Researcher: The target is a helix-turn-helix protein from Leucobacter: MVPRLHSPAAKTIGLRIREARQALGISMEDLSHLSELSLTSVGKIERGTQSPSAETLVRIASVLEIDPGSLISGLTSRDFGQRSRQYTAREFLREQRAREGAGEDGAAENGTPYRAEPDAS

The starting antibody Fv, numbered sequentially along each chain, is: VH: EVQLVESGGGLVKPGGSLRLSCAASGFNIGFFAMHWVRQTPEKRLEWVATIWTVADKTYFPDSVKGRFTISRDNAKNSLYLQMNSLRAEDTAVYYCARAYENRDGVPYLVMGVWGQGTTVTVSS VL: DIVMTQTPLSLSVTPGQPASISCKSSQRVLDGDGNSRLNWYLQKPGQSPQLLIYYVSNRASGVPDRFSGSGSGTDFTLKISRVEAEDVGVYYCMQSLGNTITFGGGTKVEIK

A model of the two together, with the target as the first chain:
Amino acid sequence: MVPRLHSPAAKTIGLRIREARQALGISMEDLSHLSELSLTSVGKIERGTQSPSAETLVRIASVLEIDPGSLISGLTSRDFGQRSRQYTAREFLREQRAREGAGEDGAAENGTPYRAEPDAS
Amino acid sequence: EVQLVESGGGLVKPGGSLRLSCAASGFNIGFFAMHWVRQTPEKRLEWVATIWTVADKTYFPDSVKGRFTISRDNAKNSLYLQMNSLRAEDTAVYYCARAYENRDGVPYLVMGVWGQGTTVTVSS
Amino acid sequence: DIVMTQTPLSLSVTPGQPASISCKSSQRVLDGDGNSRLNWYLQKPGQSPQLLIYYVSNRASGVPDRFSGSGSGTDFTLKISRVEAEDVGVYYCMQSLGNTITFGGGTKVEIK
């Protein structure tokens, strides 16, 4: 039975870790020992079935002699699994000003003057 | 569908330069290792360049090291091969290729998806 | 420099009969995880190469089960249990150990 991915982002992070480790020619056991992580955790992280913490990313990146930021480069919140639409802070403020200008109370979700549309994925 | 389309091939004199492009669609180029592989007139396959996902690390065989550069532009979803100081032995069909991903989403350091190729001819 | 040597250079096969292609590497292609990084590609006439087998024996998606790979150490084999007309083309082995990639010289498979 194949374990389910934690998220598309976890798959990408795991790929990047595996690529860097394999380029150095070290085993998962070697990475586990050097980064002070269990072999099980290293395995899950590389396969994308576990999302590593920021500390775990830094530990792994240090062993691999790479910038830990490169492991997450280009990812957005959408890459961690989508449950509903996510606004940026700027989008939130824009929507807030639009509601105040339209005279609506704070109960309505509406970015346009004529429509209330459900936000579905 | 995943597709790779190479362009930029042509006729060039020895010592010249040429830039190949590879337009990717159906996937994000920044999330896969990308490769250039060439096929000589004798039908030999020769690996030319790799760019990895992490830190855009690049690797080349000695035959092209120092003359060829690989890069990508994630905003254009495109891969590039800059070829300088070209020689007759660089004459080939150049393919771009993406890392293989199995059904379980596990990536492998092998060429899984290939474009149709673009022809480079280096002759006087 | 890992040299990949394929034999034979060409095969002429009656449809429905088996075919076997050998690939020898100049050194072991075993990675730190215990995988031999030996892969097989097919290039059909007028087409780009396509992945058949990765890491010795794993069939890529969509590859029929009449294709199988085996081997260890430096000696590897691709077998086609029953050759079909669509199997015509040039077969290449390839190693992907570490930061380098090298291909075998190719084996042309034809129907007679």
């Amino acid at each position: 039975m194949v374990p389910r991915l934690h998220s598309p982002a976890a798959k990408t992070i795991g790929l990047r870790i595996r690529e860097a480790r394999q380029a150095l020619g070290i085993s998962m056991e070697d990475l586990s020992h050097l980064s002070e992580l269990s072999l099980t955790s290293v395995g899950k992280i590389e396969r994308g079935t576990q999302s590593p913490s920021a500390e775990t990313l830094v530990r792994i990146a240090s062993v691999l002699e790479i910038d830990p930021g490169s492991l997450i480069s280009g990812l957005t919140s959408r890459d961690f699994g989508q449950r509903s639409r996510q606004y940026t802070a700027r989008e939130f403020l824009r929507e807030q000003r639009a509601r105040e200008g339209a005279g609506e109370d704070g109960a309505a979700e509406n970015g346009t003057p004529y429509r209330a549309e459900p936000d579905a994925s | 569908e995943v597709q790779l389309v190479e362009s930029g091939g042509g006729l060039v004199k020895p010592g010249g330069s040429l830039r190949l492009s590879c337009a990717a669609s159906g996937f994000n180029i920044g999330f896969f290792a990308m490769h250039w592989v060439r096929q000589t007139p004798e039908k030999r396959l020769e690996w030319v360049a790799t760019i990895w996902t992490v830190a855009d690390k690049t690797y080349f065989p000695d035959s092209v090291k120092g003359r060829f550069t690989i890069s990508r532009d994630n905003a254009k979803n495109s891969l590039y091969l800059q070829m300088n100081s070209l020689r007759a032995e660089d004459t080939a069909v150049y393919y771009c290729a993406r890392a293989y991903e199995n059904r379980d989403g596990v990536p492998y350091l092998v060429m899984g998806v290939w474009g149709q190729g673009t022809t480079v001819t280096v002759s006087s | 420099d890992i040299v990949m040597t394929q034999t034979p250079l060409s095969l002429s096969v009656t449809p429905g009969q088996p075919a076997s292609i050998s690939c020898k590497s100049s050194q072991r292609v075993l990675d730190g995880d215990g995988n031999s990084r030996l892969n097989w590609y097919l290039q059909k006439p007028g087409q780009s190469p396509q992945l058949l087998i990765y890491y010795v024996s794993n069939r890529a998606s969509g590859v029929p089960d009449r294709f199988s790979g085996s081997g260890s150490g430096t000696d590897f084999t691709l077998k086609i249990s029953r050759v079909e007309a669509e199997d015509v083309g040039v077969y290449y082995c390839m190693q992907s150990l570490g930061n380098t990639i090298t291909f075998g010289g190719g084996t042309k498979v034809e129907i007679k």

Modeller: All structures and outcomes here come from computed predictions, not from measurements.

Researcher: The first trial is heavy-chain P107Q, in CDR-H3. How does it fare?

Modeller: It is a predicted loss. Glutamine frees the backbone from proline's ring, but neither design settles reliably on the target, so contacts cannot explain the result. The starting design remains the baseline.

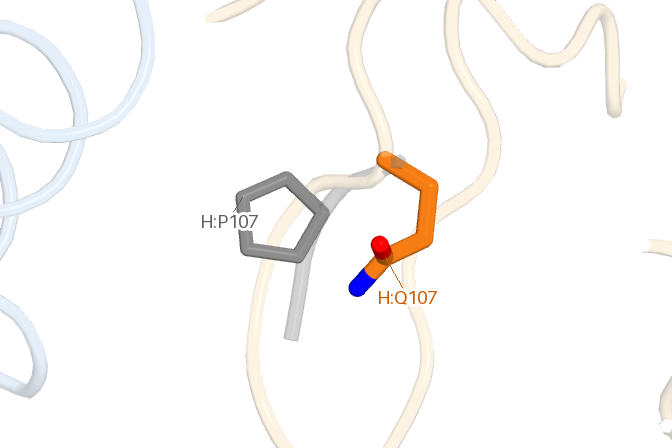
Heavy-chain P107Q, with the old side chain gray and the new one orange; target residues, blue in other close-ups, are too distant to appear. Dashes in these pictures mark polar contacts in a single prediction; the discussion ignores those that don't recur across predictions.

Researcher: What about light-chain D33L, in CDR-L1?

Modeller: It underperforms in silico. A negative charge gives way to a hydrophobic side chain, and the antibody's placement stays too uncertain to say why that hurts.

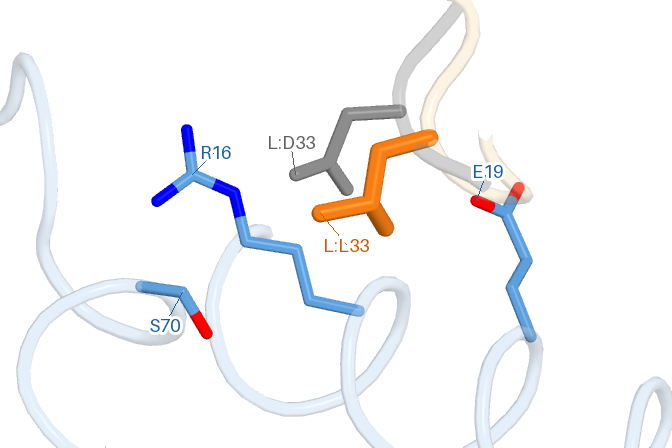
Light-chain D33L with target R16, E19 and S70.

Researcher: And heavy-chain T53Y, in CDR-H2?

Modeller: This is expected to be a weaker binder. Tyrosine keeps a hydroxyl but carries it on a much larger, aromatic side chain. There is still no dependable interface to interpret.

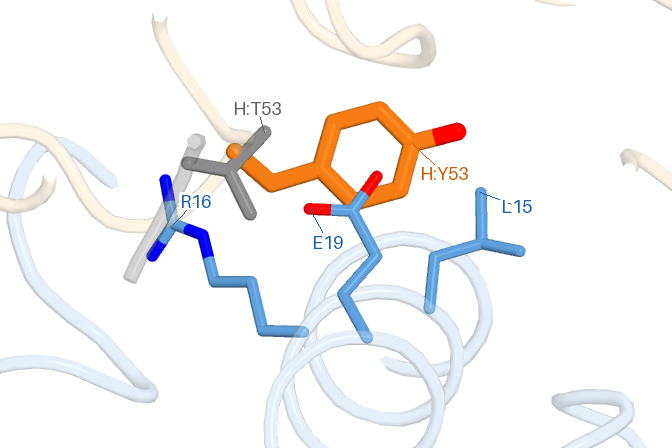
Heavy-chain T53Y with target L15, R16 and E19.

Researcher: How does heavy-chain T53S do at the same position?

Modeller: It brings a large predicted gain and becomes the baseline. The antibody now has a well-defined placement, in which the S53 backbone hydrogen-bonds to target R16 and E19 and its hydroxyl also bonds to E19. Serine is threonine without the methyl group, so I infer that this spot against the target helix suits a hydroxyl with very little bulk around it. That would fit the tyrosine result too.

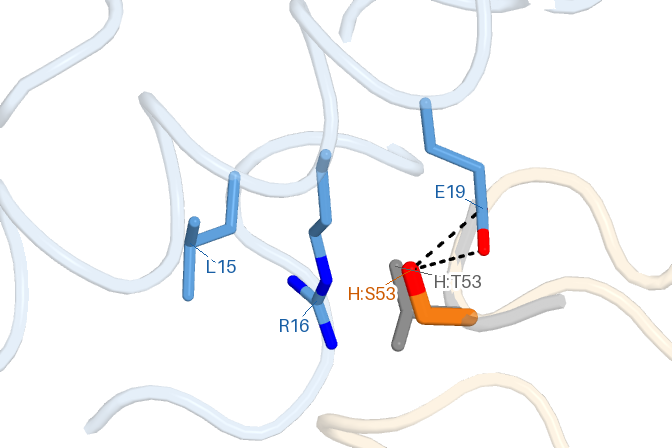
Heavy-chain T53S with target L15, R16 and E19.

Researcher: Next come heavy-chain G30Y and W52F, together with light-chain N99G.

Modeller: The combination is predicted to diminish binding. In CDR-H1, Y30 keeps glycine's backbone hydrogen bond to target R16, adds a bond to S73 and rests against S73 and G74. However, heavy-chain W52 covers target E19, A20 and A23, whereas F52 reaches only E19. Light-chain G99 gives up a faint contact with target A23. Hydrogen bonds shift elsewhere too, and the heavy-chain S53 hydroxyl loses target E19. These losses may outweigh the additions, but no single mutation can be blamed.

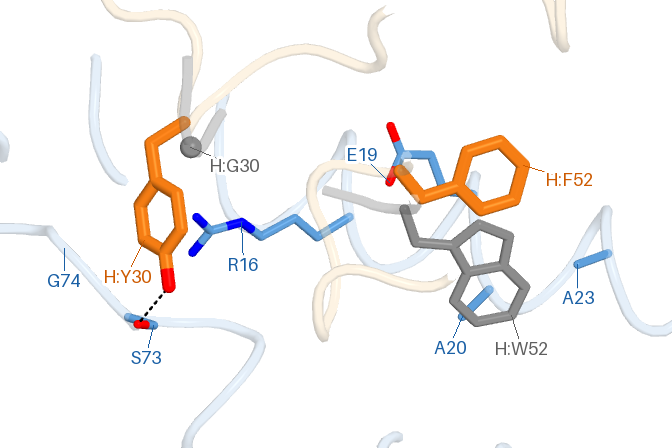
Heavy-chain W52F and G30Y with target R16, E19, A20, A23, S73 and G74.

Researcher: What does heavy-chain A55L do in CDR-H2?

Modeller: It causes a large predicted loss. Alanine only grazes target S70, and with leucine the antibody no longer has a reliable placement. There is probably too little room for a long, branched side chain.

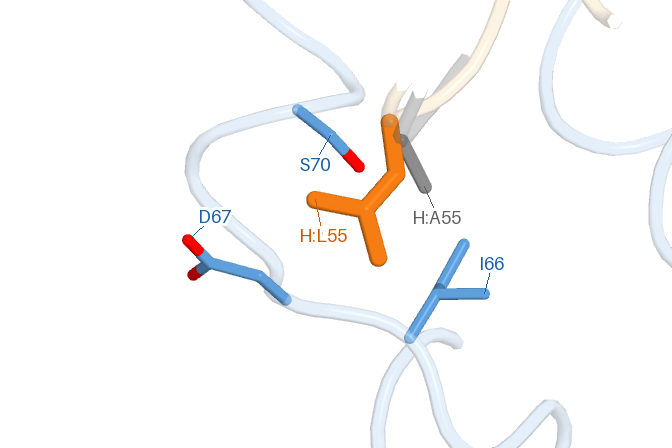
Heavy-chain A55L with target I66, D67 and S70.

Researcher: Take heavy-chain S53E and E101F with light-chain G32Y.

Modeller: That variant is expected to be a much weaker binder. In the baseline, heavy-chain S53 bonds to target R16 and E19, heavy-chain E101 forms a salt bridge with target K11, and light-chain G32 brushes target G25 and S27. The variant has no trustworthy binding geometry. A glutamate beside target E19 could be repelled, and phenylalanine cannot make a salt bridge, though this trial does not separate the effects.

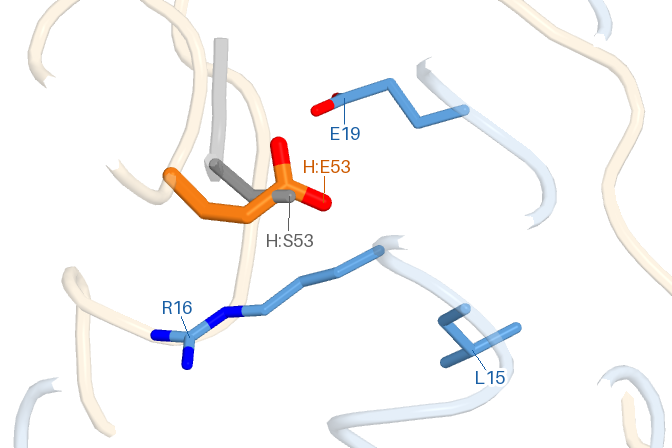
Heavy-chain S53E with target L15, R16 and E19.

Researcher: What happens with the charge reversal heavy-chain R103D, in CDR-H3?

Modeller: The result is a predicted loss. Neither arginine nor aspartate makes a lasting contact with the target. Elsewhere, heavy-chain F31 loses its packing against target G74, while light-chain D33 gains a hydrogen bond to the target M28 backbone. Those indirect changes offer no clear explanation.

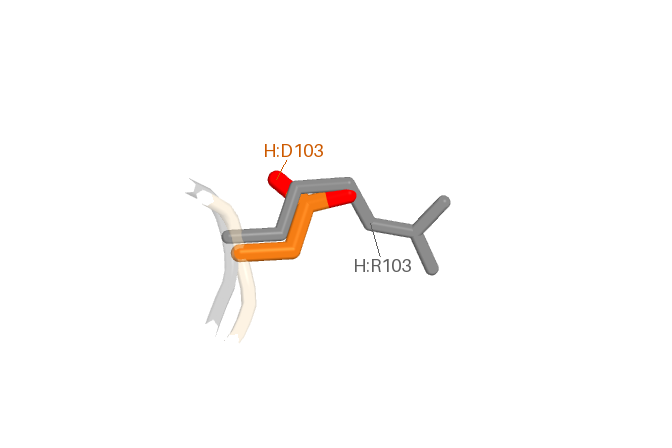
Heavy-chain R103D, with no target residue near enough to be drawn.

Researcher: And light-chain R37Q, in CDR-L1?

Modeller: It underperforms the baseline in silico. Arginine hydrogen-bonds to the backbone of target Q22, a residue the shorter glutamine hardly reaches. Heavy-chain contacts also rearrange, with P107 taking over from V106 at target L15 and from D104 at target R18. Arginine's reach may be what matters here.

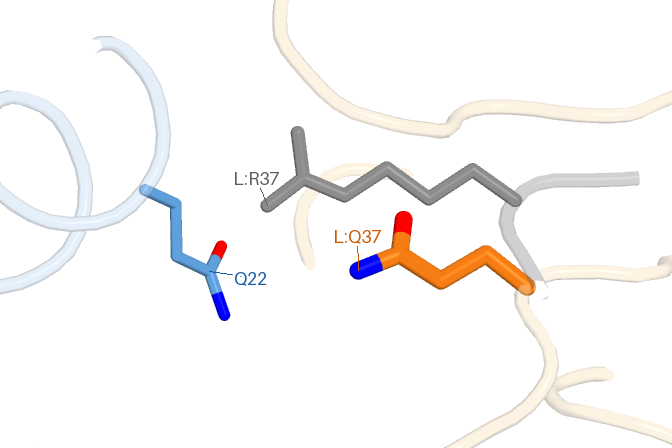
Light-chain R37Q with target Q22.

Researcher: How about heavy-chain E101Y, in CDR-H3?

Modeller: It is predicted to diminish binding sharply. The salt bridge to target K11 goes, and the complex loses its well-defined arrangement. Because this mutation comes alone, it suggests that the negative charge matters and that an aromatic ring is a poor substitute, consistent with the trial containing E101F.

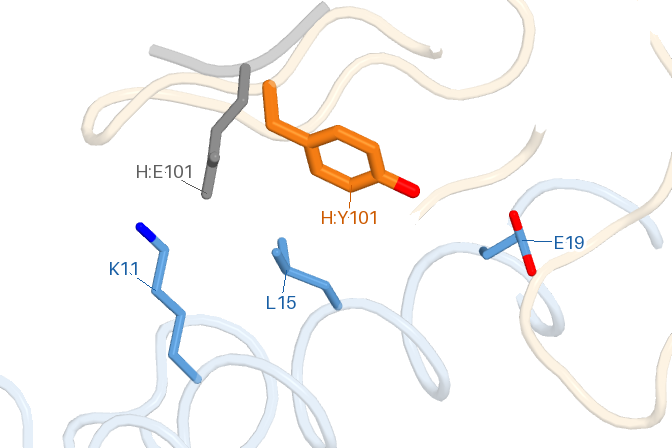
Heavy-chain E101Y with target K11, L15 and E19.

Researcher: What comes of light-chain G32A, in CDR-L1?

Modeller: It is predicted to boost binding, and joins heavy-chain T53S in the baseline. Glycine only skims target G25 and S27, whereas alanine sits against I26 and S27 in that target loop. Neighbouring light-chain D33 also gains a hydrogen bond to the target M28 backbone. The added methyl plausibly fills a small gap and steadies CDR-L1.

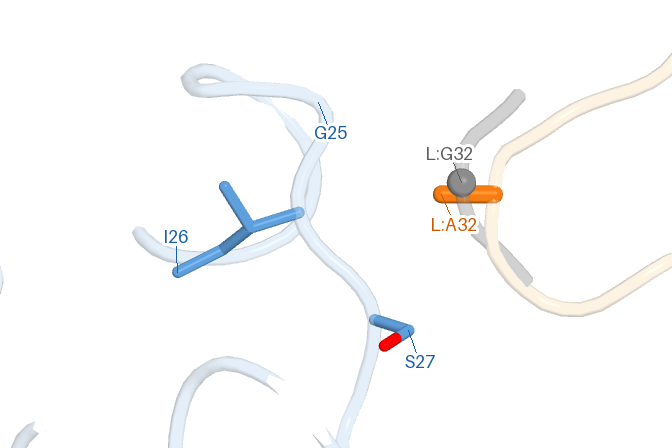
Light-chain G32A with target G25, I26 and S27.

Researcher: Now heavy-chain W52L, A55G and R103D together.

Modeller: This set outperforms the baseline in silico, and all three mutations are carried forward. L52 keeps tryptophan's contact with target E19 but gives up A20 and A23. G55 grazes target S70 as alanine does, and D103, like arginine, has no persistent partner on the target. Heavy-chain F31 gains packing against target R16. Smaller CDR-H2 residues might let the nearby loops settle better, but the contacts explain little. No mutation can take individual credit, and R103D alone is a predicted loss on the earlier baseline.

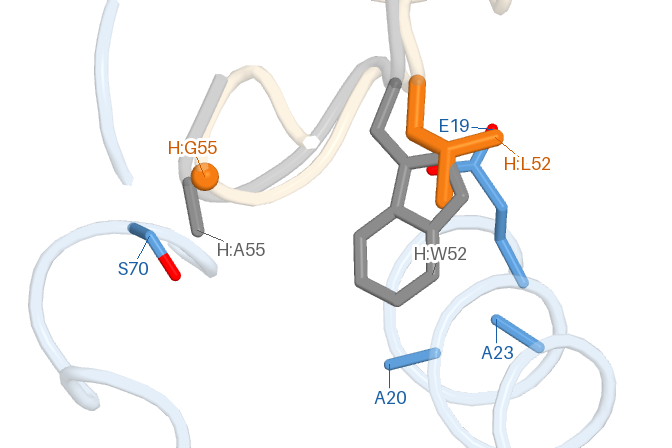
Heavy-chain W52L and A55G with target E19, A20, A23 and S70.

Researcher: What of heavy-chain G30E and Y108T with light-chain A32V?

Modeller: They give a large predicted loss. Heavy-chain E30 keeps the backbone bond to target R16 and adds hydrogen bonds to S73 and the G74 backbone. Light-chain V32 extends alanine's packing to target G25, while its neighbour D33 trades its bond to target M28 for one to Q22. In CDR-H3, Y108 lies across target E19, Q22 and A23, but threonine holds none of them, and heavy-chain V106 loses target L15. That lost helix coverage is a plausible cause, although the mutations are not tested separately.

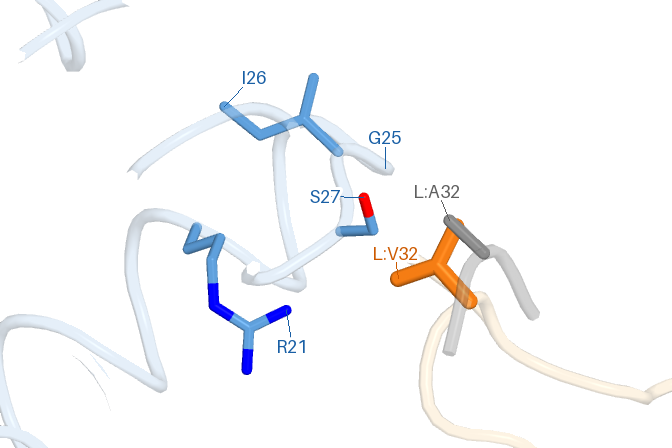
Light-chain A32V with target R21, G25, I26 and S27.

Researcher: How does heavy-chain G30N do by itself?

Modeller: It is expected to be a weaker binder. Asparagine retains the backbone bond to target R16 and adds one to the S73 backbone, and CDR-H2 picks up contacts with target E65, I66 and S70. Meanwhile, heavy-chain E101 loses its salt bridge to target K11, and heavy-chain V106 and Y108 lose their packing against target L15 and E19, respectively. The antibody seems to shift, gaining new contacts at the expense of more useful ones in CDR-H3.

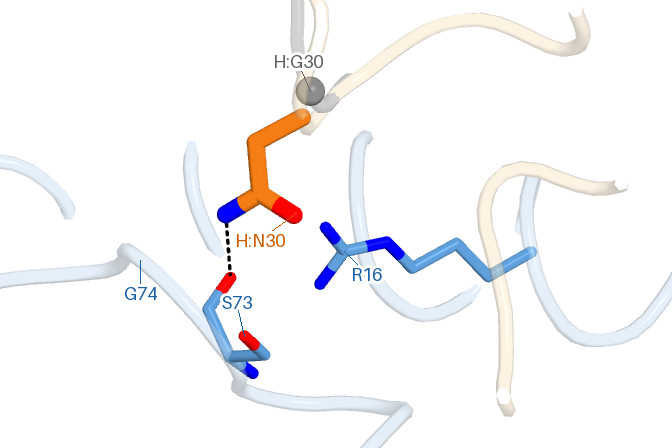
Heavy-chain G30N with target R16, S73 and G74.

Researcher: Consider heavy-chain N28H, S53H and V106F.

Modeller: That combination underperforms by a wide margin in silico. In CDR-H1, H28 loses asparagine's slight contact with target G74. H53 preserves serine's hydrogen bonds to target E19 and adds packing against R16 and E19. In CDR-H3, F106 loses valine's contact with target L15 despite being larger. Crowding at position 53 or the lost hydrophobic contact could be responsible, and the trial cannot tell which.

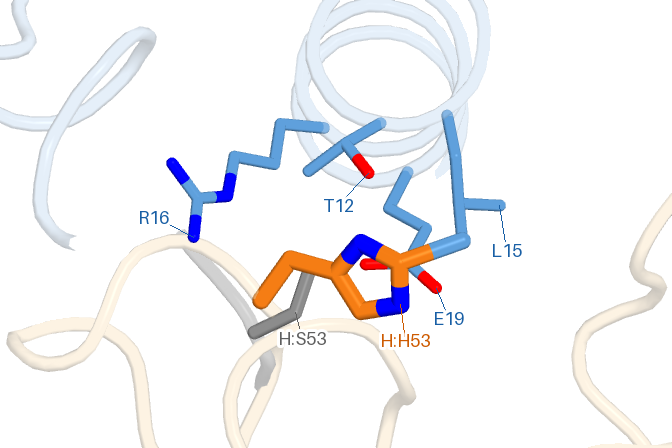
Heavy-chain S53H with target T12, L15, R16 and E19.

Researcher: And heavy-chain Y108N?

Modeller: It is predicted to diminish binding, so the baseline stands. Asparagine still touches target E19 but loses tyrosine's contacts with Q22 and A23. The broad ring apparently spans a stretch of helix that a small polar side chain cannot, which also fits the trial containing Y108T.

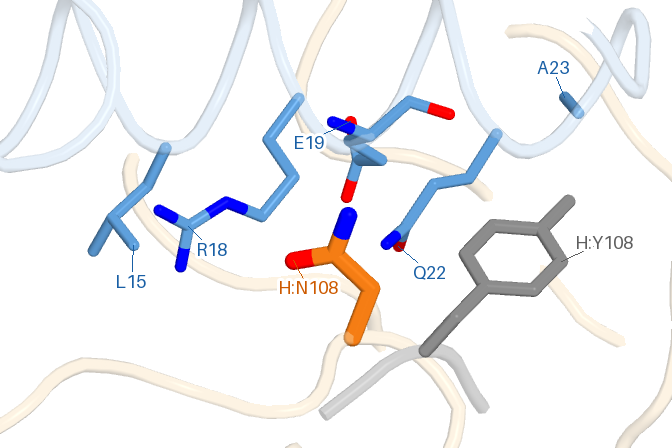
Heavy-chain Y108N with target L15, R18, E19, Q22 and A23.

Researcher: Which design comes out best overall?

Modeller: The one carrying heavy-chain W52L, T53S, A55G and R103D with light-chain G32A. It shows a large predicted gain over the start and has a well-defined modelled interface. Its sequence is: VH: EVQLVESGGGLVKPGGSLRLSCAASGFNIGFFAMHWVRQTPEKRLEWVATILSVGDKTYFPDSVKGRFTISRDNAKNSLYLQMNSLRAEDTAVYYCARAYENDDGVPYLVMGVWGQGTTVTVSS VL: DIVMTQTPLSLSVTPGQPASISCKSSQRVLDADGNSRLNWYLQKPGQSPQLLIYYVSNRASGVPDRFSGSGSGTDFTLKISRVEAEDVGVYYCMQSLGNTITFGGGTKVEIK

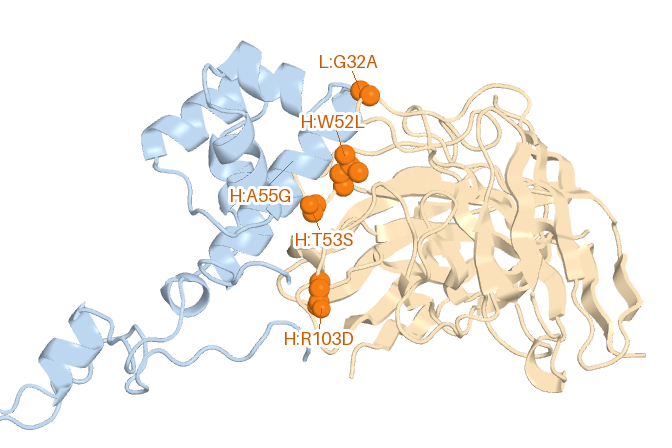
The whole final complex, with the target pale blue, the binder pale orange and the side chains that differ from the start as orange spheres.

Researcher: So what does this target want from a binder?

Modeller: The predictions favor a close fit along the target's helical surface from K11 to A23, centred on E19. On the heavy chain, that means a small hydroxyl side chain at 53 for target E19, an acid at 101 for target K11, and an aromatic ring at 108 across target E19, Q22 and A23. Hydrophobic heavy-chain residues surround these: F31 meets target T12, R16, G74 and L75, L52 meets target E19, V54 meets target R16, A20 and S70, and V106 meets target L15.

On the light chain, they favor alanine at 32 against target I26 and S27, and a long arginine at 37. Light-chain D33 pairs with target R21 and bonds to the M28 backbone, despite the like charge of target E29 nearby, while light-chain N99 bonds to the target A23 backbone.

They disfavor bulk at heavy-chain 53 and 55, replacing heavy-chain G30, swapping heavy-chain E101 for an aromatic residue, and shrinking heavy-chain Y108. Extra contacts at the edge are not expected to pay off when they loosen CDR-H3's hold on the helix.